# Tuning a nanobody against an exo-alpha-sialidase

The starting design was a 122-residue nanobody with no convincingly predicted position on its target, an exo-alpha-sialidase from Rhodospirillales (possibly a single domain of it). Every structure and binding effect here is a model's informed guess, and none was measured.

Target sequence: MTIALVDGFFTEAGSSDQVSLKDRFNLSLHGNFTATVVLQRSFDRGVTWHAVEALTAPIQTTGDEPEAYVNYRLSCTSYTAGPVFYRLSQ

Starting nanobody: DVQLVESGGGSVQAGGSLRLSCAASGRTSSLYLMAWFRQAPGKEREFVVAIFVRSGTASYADSVKGRFTISVDNAKDTVYLQMNSLKPEDTAVYYCAAVTEENRYRNKFEYWGLGTQVTVSS

The predicted pose of the binder on its target:
């Protein structure tokens, strides 16, 4: 069962929990950080992941996923300083 | 197990100062990251500041940078938040949060206090 809220932080490279999102959703990165965080999605329940957007600065925005059963996560692919605080939700 | 207890909240006029404390007890030698969050009525919880317990390195939200200062007293397992030049917008319940080194990989704060109210009147 996938929860429509994933929040947390990065203090090193790694990935968030995944969440199933459909239609409009919120994406929040905040904090004072130097890191690269990639919004990723999966069409096969988390087996393979595809980059949607790379984020290197705080952002408050929305996304839109028209297809059912798509999972999202955030992946911190490089980390220099943080923490990076994140939220994916609907 | 770690327990966090906030104190130092209260009412103050705009431009004033308050000092919040977060006392940690229990398994405190494993503390990795501590933070302050705040939540105003009808709003989402908002990040204020975090500090890496060992290094003392801190990261502040832009809205408080220059006005708030966080520090840690490892001898007392206590984190302090000095809040200067307070504005009505700083009115909120302030929560202390912590994560231990063994659970830092979970990317979530494990322990939360019950909060302390800060009210800034104009």
């Amino acid at each position: 069962m996938t929860i429509a809220l994933v929040d947390g932080f990065f203090t090193e490279a790694g990935s968030s929990d995944q969440v199933s999102l459909k239609d409009r959703f919120n994406l929040s990165l905040h904090g004072n950080f130097t890191a690269t965080v990639v919004l990723q999605r999966s069409f096969d329940r988390g087996v393979t992941w595809h980059a949607v957007e790379a984020l290197t600065a705080p952002i408050q925005t929305t996304g839109d996923e028209p297809e059912a059963y798509v999972n999202y996560r955030l992946s911190c692919t490089s980390y220099t300083a943080g923490p990076v605080f994140y939220r994916l939700s609907q | 197990d770690v327990q966090l207890v906030e104190s130092g909240g209260g009412s103050v006029q705009a431009g004033g100062s308050l000092r919040l404390s977060c006392a940690a007890s229990g398994r405190t030698s494993s503390l990795y990251l501590m933070a302050w969050f705040r939540q105003a009525p009808g709003k989402e919880r908002e990040f204020v500041v975090a500090i890496f317990v060992r290094s003392g390195t801190a990261s502040y939200a832009d809205s408080v940078k220059g006005r708030f200062t966080i520090s840690v007293d490892n001898a007392k397992d206590t984190v302090y938040l000095q809040m200067n030049s307070l504005k009505p917008e700083d009115t909120a319940v302030y929560y202390c949060a912590a994560v231990t080194e063994e659970n830092r990989y979970r990317n979530k704060f494990e322990y939360w206090g019950l909060g302390t109210q800060v009210t800034v009147s104009s």

Residues are numbered sequentially along each chain, without an antibody numbering scheme.

## Step 1: p.Ser59Asp + p.Phe109Tyr

Predicted affinity fell with p.Ser59Asp + p.Phe109Tyr. These added a negative charge to the binder's CDR2 loop and a hydroxyl to CDR3, but neither design docked reliably, so contacts could not explain the drop.

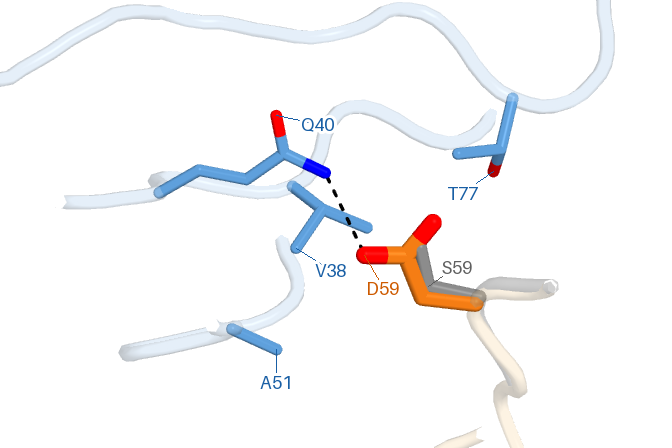
The p.Ser59Asp site, with the old side chain (gray) overlaid on the new pose (side chain orange) near target Val38, Gln40, Ala51 and Thr77 (blue). In every panel, a dashed line is a polar contact in that particular model; only those that persist from model to model count as bonds in the text.

## Step 2: p.Tyr32Thr + p.Phe52Tyr

With p.Tyr32Thr + p.Phe52Tyr, predicted affinity fell below that of the start. CDR1 lost an aromatic ring and CDR2 gained a hydroxyl, while the binder's placement stayed too uncertain to interpret.

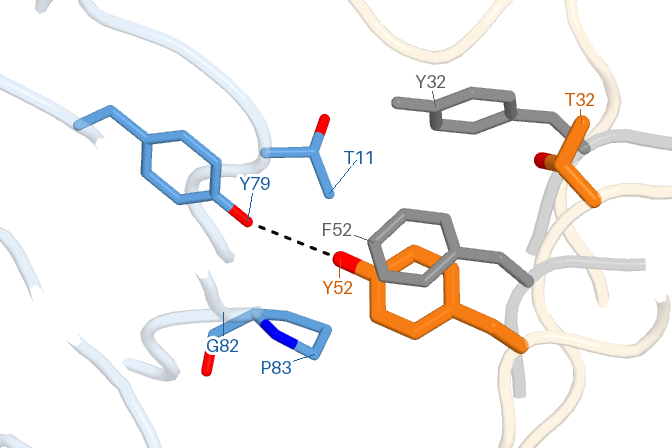
The p.Tyr32Thr + p.Phe52Tyr sites with target Thr11, Tyr79, Gly82 and Pro83.

## Step 3: p.Arg104Gln

After p.Arg104Gln in CDR3, predicted affinity fell. Removing this positive charge produced no dependable binding mode, and the starting design remained the current lead.

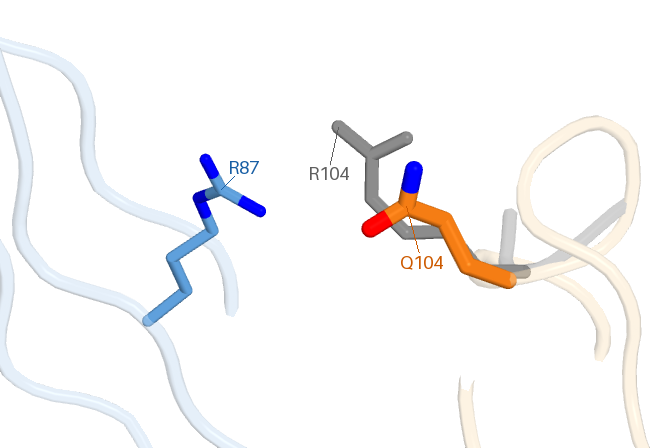
The p.Arg104Gln site near target Arg87, with the old binder overlaid on the new pose.

## Step 4: p.Asn107Arg

Predicted affinity rose sharply with p.Asn107Arg, and this CDR3 variant became the current lead. The binder now had a defined position. Its Arg107 formed a backbone-to-backbone hydrogen bond with target Phe9, a strand residue, and rested against target Phe9, Phe10 and Tyr86.

A backbone bond needs no particular side chain, so arginine may have helped through its long reach across the aromatic patch, holding the loop where that bond could form.

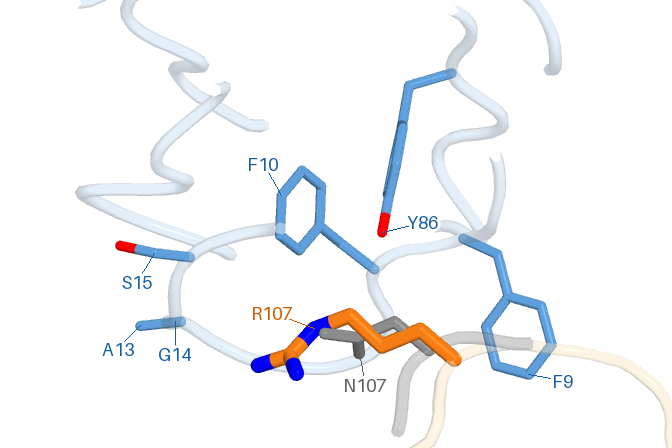
The p.Asn107Arg site with target Phe9, Phe10, Ser15 and Tyr86.

## Step 5: p.Arg104Tyr

When p.Arg104Tyr was added, predicted affinity rose, and the substitution was kept. Binder Arg104 had formed a salt bridge with Glu12 in a target loop. Tyrosine instead hydrogen-bonded to Glu12 and lay against it. Exposed salt bridges often contribute little, so a rigid ring offering both packing and a polar bond may have been the better trade.

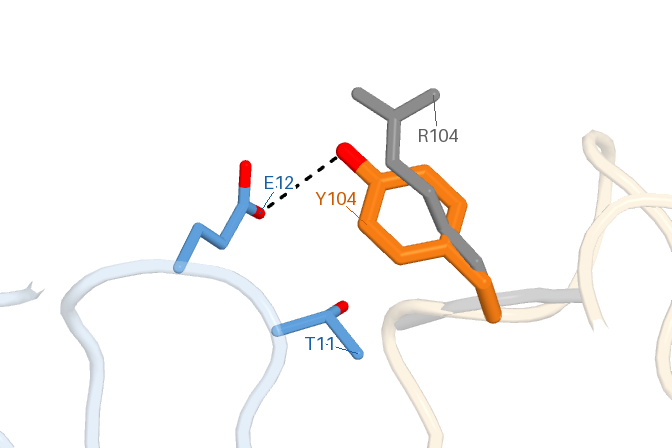
The p.Arg104Tyr site beside target Thr11 and Glu12.

## Step 6: p.Ala50Ser + p.Arg107Tyr

The pair p.Ala50Ser + p.Arg107Tyr made predicted affinity fall steeply. In the current lead, Ala50 of CDR2 touched target Pro83, and binder Arg107 now also hydrogen-bonded to the backbone of target Ser15. The variant had no reliable placement. Either a hydroxyl at a nonpolar contact or a stiff ring at 107 could have been responsible.

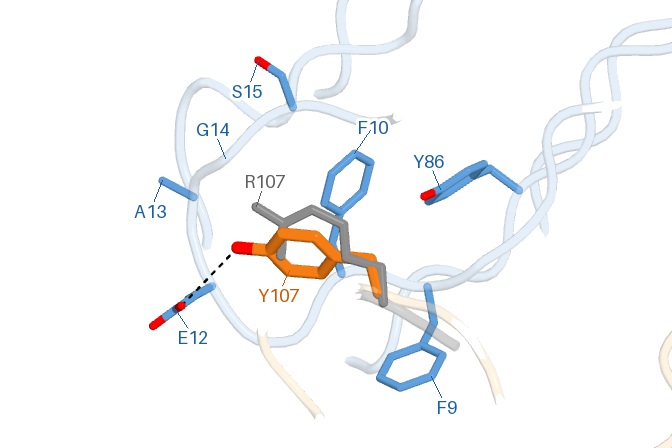
The p.Arg107Tyr site with target Phe9, Phe10, Ser15 and Tyr86.

## Step 7: p.Ser59Thr + p.Arg107Ser

Predicted affinity fell a long way with p.Ser59Thr + p.Arg107Ser, and the binder sat differently. Its Ser59 had hydrogen-bonded to the backbone of target Asn32, whereas Thr59 met target Phe9. Binder Ser107 left the aromatic patch, touching target His30 and hydrogen-bonding to target Gln60. Serine was plausibly too short to hold the original site, though the two changes were not separated.

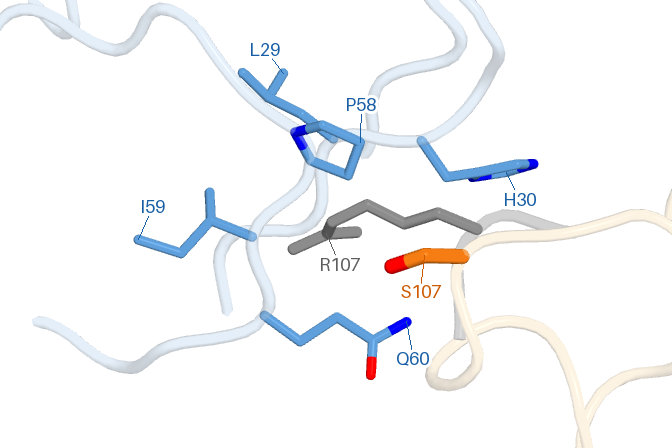
The p.Arg107Ser site near target His30 and Gln60, with the old binder overlaid on the new pose.

## Step 8: p.Tyr32Leu + p.Arg107Met

A large fall in predicted affinity followed p.Tyr32Leu + p.Arg107Met, and the docking became uncertain. Binder Tyr32 had both leaned on target Thr11 and hydrogen-bonded to it. Leucine and methionine offer nonpolar surface, but neither could readily replace the side-chain bonds to target Thr11 and Ser15, which may explain the loss.

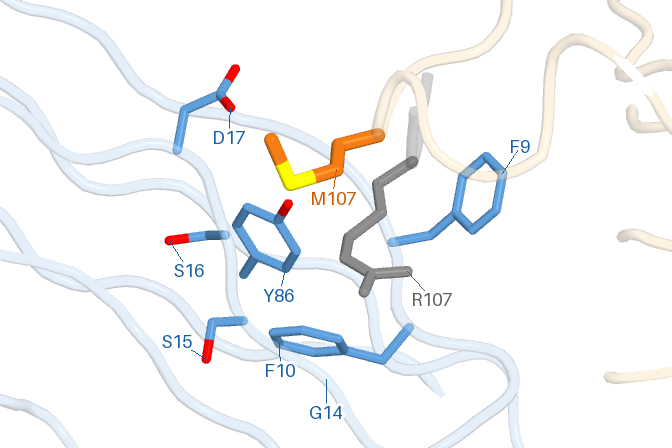
The p.Arg107Met variant overlaid on the earlier pose, near target Phe9, Phe10, Ser15 and Tyr86.

## Step 9: p.Phe109Gly

With p.Phe109Gly alone, predicted affinity fell sharply. The binder's Phe109 had nestled against target Phe9 and Phe85, and without it no clear binding mode remained. Glycine removes the ring and loosens the backbone, so both hydrophobic contact and CDR3 shape may have suffered.

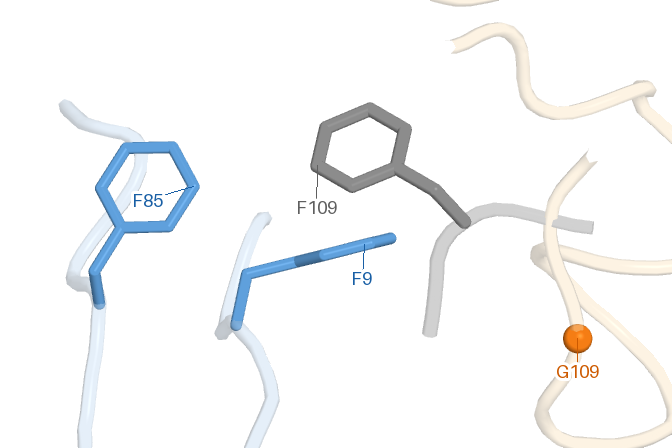
The p.Phe109Gly variant overlaid on the earlier pose, beside target Phe9 and Phe85.

## Step 10: p.Leu33Ile + p.Lys108Tyr

For p.Leu33Ile + p.Lys108Tyr, predicted affinity fell heavily. Leu33 in CDR1 had contacted target Phe9 and Pro83, while Lys108 in CDR3 held target Asp7 through a salt bridge and a hydrogen bond to its backbone.

The binder shifted, leaving Ile33 just grazing target Phe85 and Tyr108 against target Gly31 and Phe85. Losing the charge pair, moving the side-chain branch at 33, or both may have dislodged it.

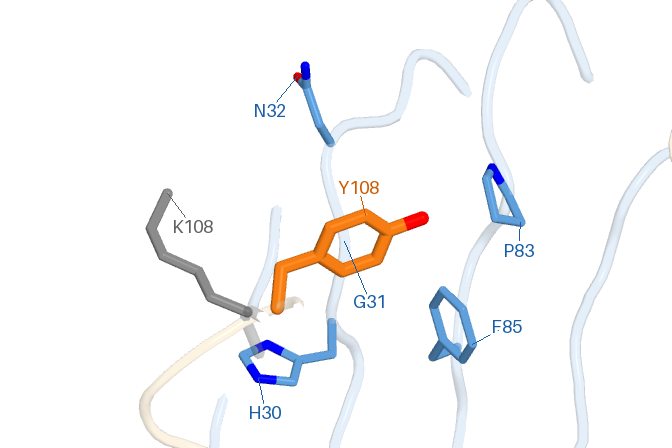
The p.Lys108Tyr site near target Gly31 and Phe85, with the old binder overlaid on the new pose.

## Step 11: p.Tyr104Arg + p.Lys108Arg

Predicted affinity fell with p.Tyr104Arg + p.Lys108Arg. Both arginines formed salt bridges, 104 with target Glu12 and 108 with target Asp7. However, the packing on Glu12 and the bond to the Asp7 backbone disappeared, as did binder Arg107's contact with target Tyr86. Undoing step 5 probably accounted for some of the drop, leaving the effect of Arg108 unclear.

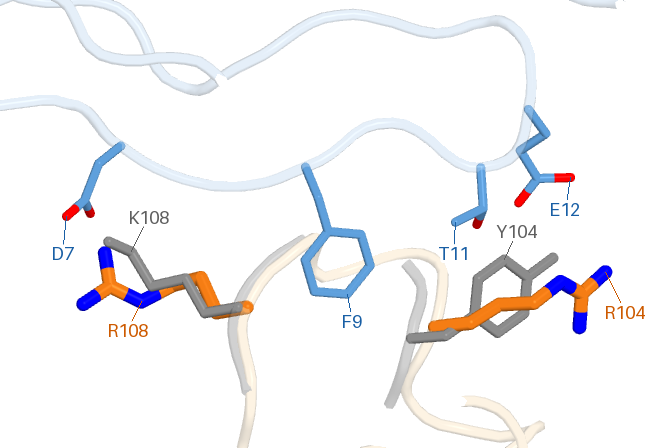
The p.Tyr104Arg + p.Lys108Arg sites with target Asp7, Phe9, Thr11 and Glu12.

## Step 12: p.Arg107Trp

The substitution p.Arg107Trp brought a steep fall in predicted affinity, and the binder lost its defined position. An aromatic patch does not necessarily welcome another ring: tryptophan was perhaps too broad and rigid to follow arginine's path past target Phe10 and Tyr86.

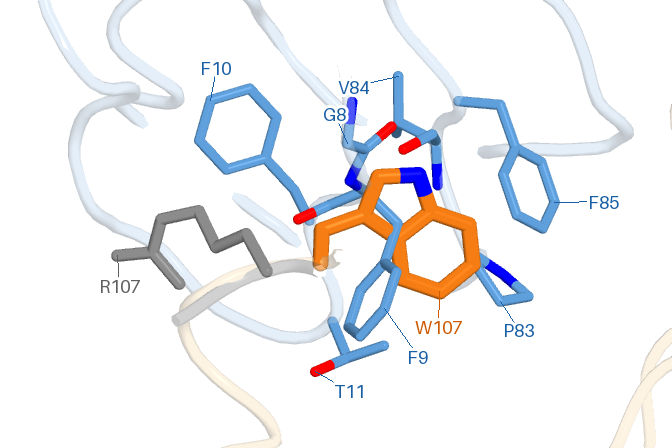
The p.Arg107Trp variant overlaid on the earlier pose, near target Phe9, Phe10, Pro83 and Phe85.

## Step 13: p.Phe52Met + p.Arg107Gln

With p.Phe52Met + p.Arg107Gln, predicted affinity fell sharply and no trustworthy pose emerged. Binder Phe52 had rested on target Thr11 and Pro83, where flexible methionine may have been a poor stand-in for a flat ring. Position 107 lost its charge at the same time, so this step alone could not assign the blame.

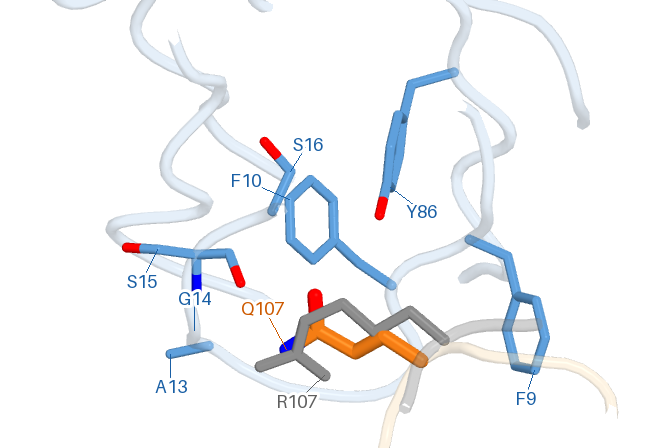
The p.Arg107Gln site with target Phe9, Phe10, Ser15 and Tyr86.

## Step 14: p.Arg107His

After p.Arg107His, predicted affinity fell far below that of the current lead. Histidine kept the backbone pairing and aromatic contacts and added a hydrogen bond to the backbone of target Phe9, but lacked the one to target Ser15. Elsewhere, binder Ala50 moved from target Pro83 to Phe85, and binder Arg45 gained a salt bridge with target Asp7.

Histidine's shorter reach may have mattered, but these contacts did not fully explain so large a loss.

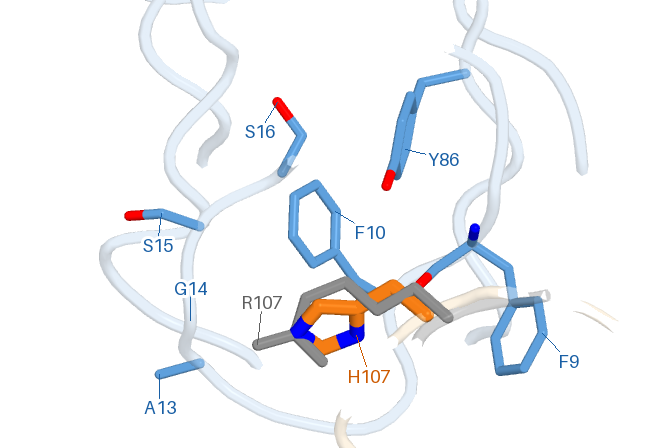
The p.Arg107His site with target Phe9, Phe10, Ser15 and Tyr86.

## Step 15: p.Asn103Arg + p.Arg107Gln

Predicted affinity rose with p.Asn103Arg + p.Arg107Gln, and both CDR3 substitutions entered the current lead. Binder Gln107 preserved arginine's contacts, including the bond to target Ser15, and added a hydrogen bond to target Tyr86. Position 103 had no consistent target contact before or after, and binder Val99 stopped touching target Phe9.

The extra bond is a tempting explanation, but Arg103 could have acted through charge or loop shape. Since glutamine was tolerated here, Met52 became the likelier culprit in step 13.

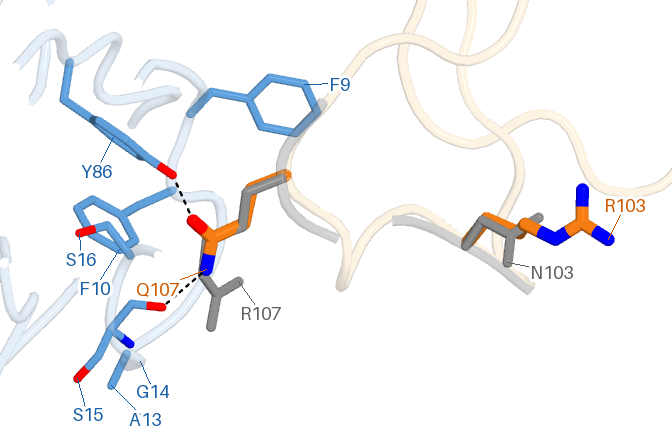
The p.Asn103Arg + p.Arg107Gln sites with target Phe9, Phe10, Ser15 and Tyr86.

## Step 16: p.Phe52Thr

On its own, p.Phe52Thr caused a large fall in predicted affinity and left the placement unresolved. The binder's ring had spanned target Thr11, Gly82 and Pro83. Aromatic faces pack well against proline and glycine, and small, polar threonine probably could not cover that surface.

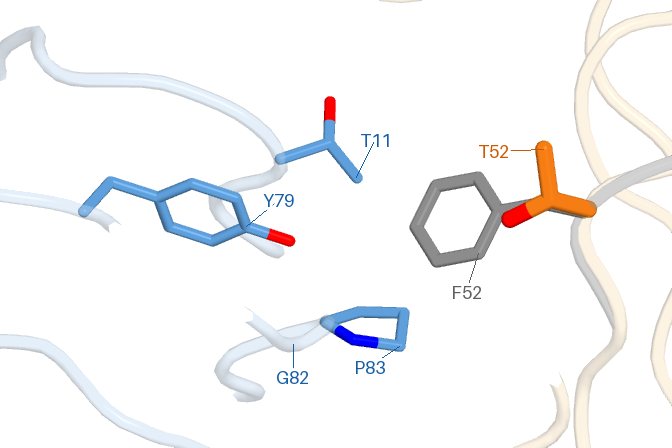
The p.Phe52Thr variant overlaid on the earlier pose, near target Thr11, Tyr79, Gly82 and Pro83.

## Step 17: p.Ser59Arg + p.Tyr104Leu

Predicted affinity fell steeply with p.Ser59Arg + p.Tyr104Leu, and the binder no longer docked convincingly. Arginine may have crowded the spot where serine bonded to the backbone of target Asn32, while leucine's side chain could not hydrogen-bond to target Glu12. Either change could have dominated.

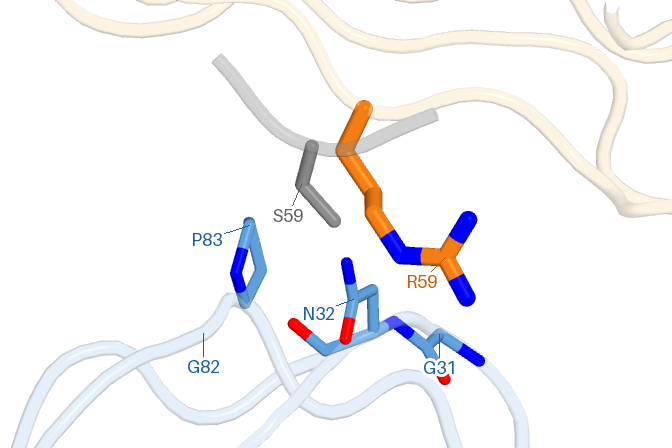
The p.Ser59Arg site with target Gly31, Asn32, Gly82 and Pro83.

## The resulting design: p.Asn103Arg + p.Arg104Tyr + p.Asn107Gln

The best design came from step 15. Its predicted affinity was far above that of the start, and its interface was modelled with moderate confidence.

Final nanobody: DVQLVESGGGSVQAGGSLRLSCAASGRTSSLYLMAWFRQAPGKEREFVVAIFVRSGTASYADSVKGRFTISVDNAKDTVYLQMNSLKPEDTAVYYCAAVTEERYYRQKFEYWGLGTQVTVSS

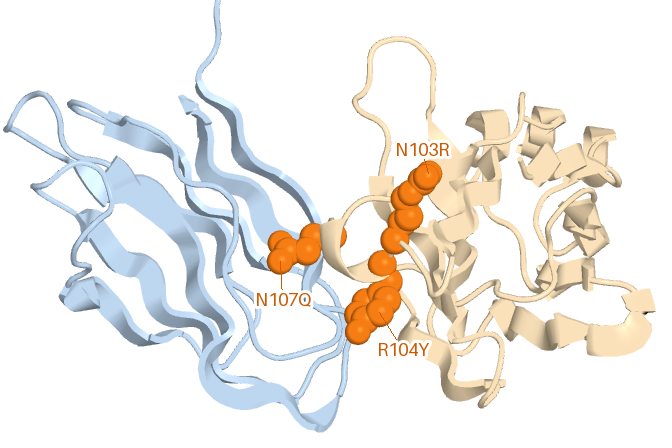
The final complex, with the target in pale blue, the binder in pale orange and the side chains that differ from the start as orange spheres.

## What this target wants from a binder

The predictions favored a CDR3 anchored along the target strand around Phe9. Binder position 107 did best with a long, flexible side chain with a polar tip: arginine, or glutamine alongside Arg103. Nearby, the preferred binder residues were Tyr104 to pack and hydrogen-bond at target Glu12, Lys108 to pair with target Asp7, and Phe109 to cover target Phe9 and Phe85.

A second patch centered on target Pro83, met by the binder's aromatic Phe52 and nonpolar Leu33 and Ala50. Binder Tyr32 and Ser59 supplied hydrogen bonds to target Thr11 and Asn32. Of these five, only Phe52 was tested alone. The unchanged framework also took part, with Glu44 paired to target Arg87, Phe47 against target His30 and Phe85, and the Tyr60 backbone bonded to target Asn32.

The predictions argued against shrinking the rings at binder positions 52 and 109, and against tryptophan, histidine or the original asparagine at 107. Tyrosine, serine and methionine also fared poorly there, although each came with a second substitution.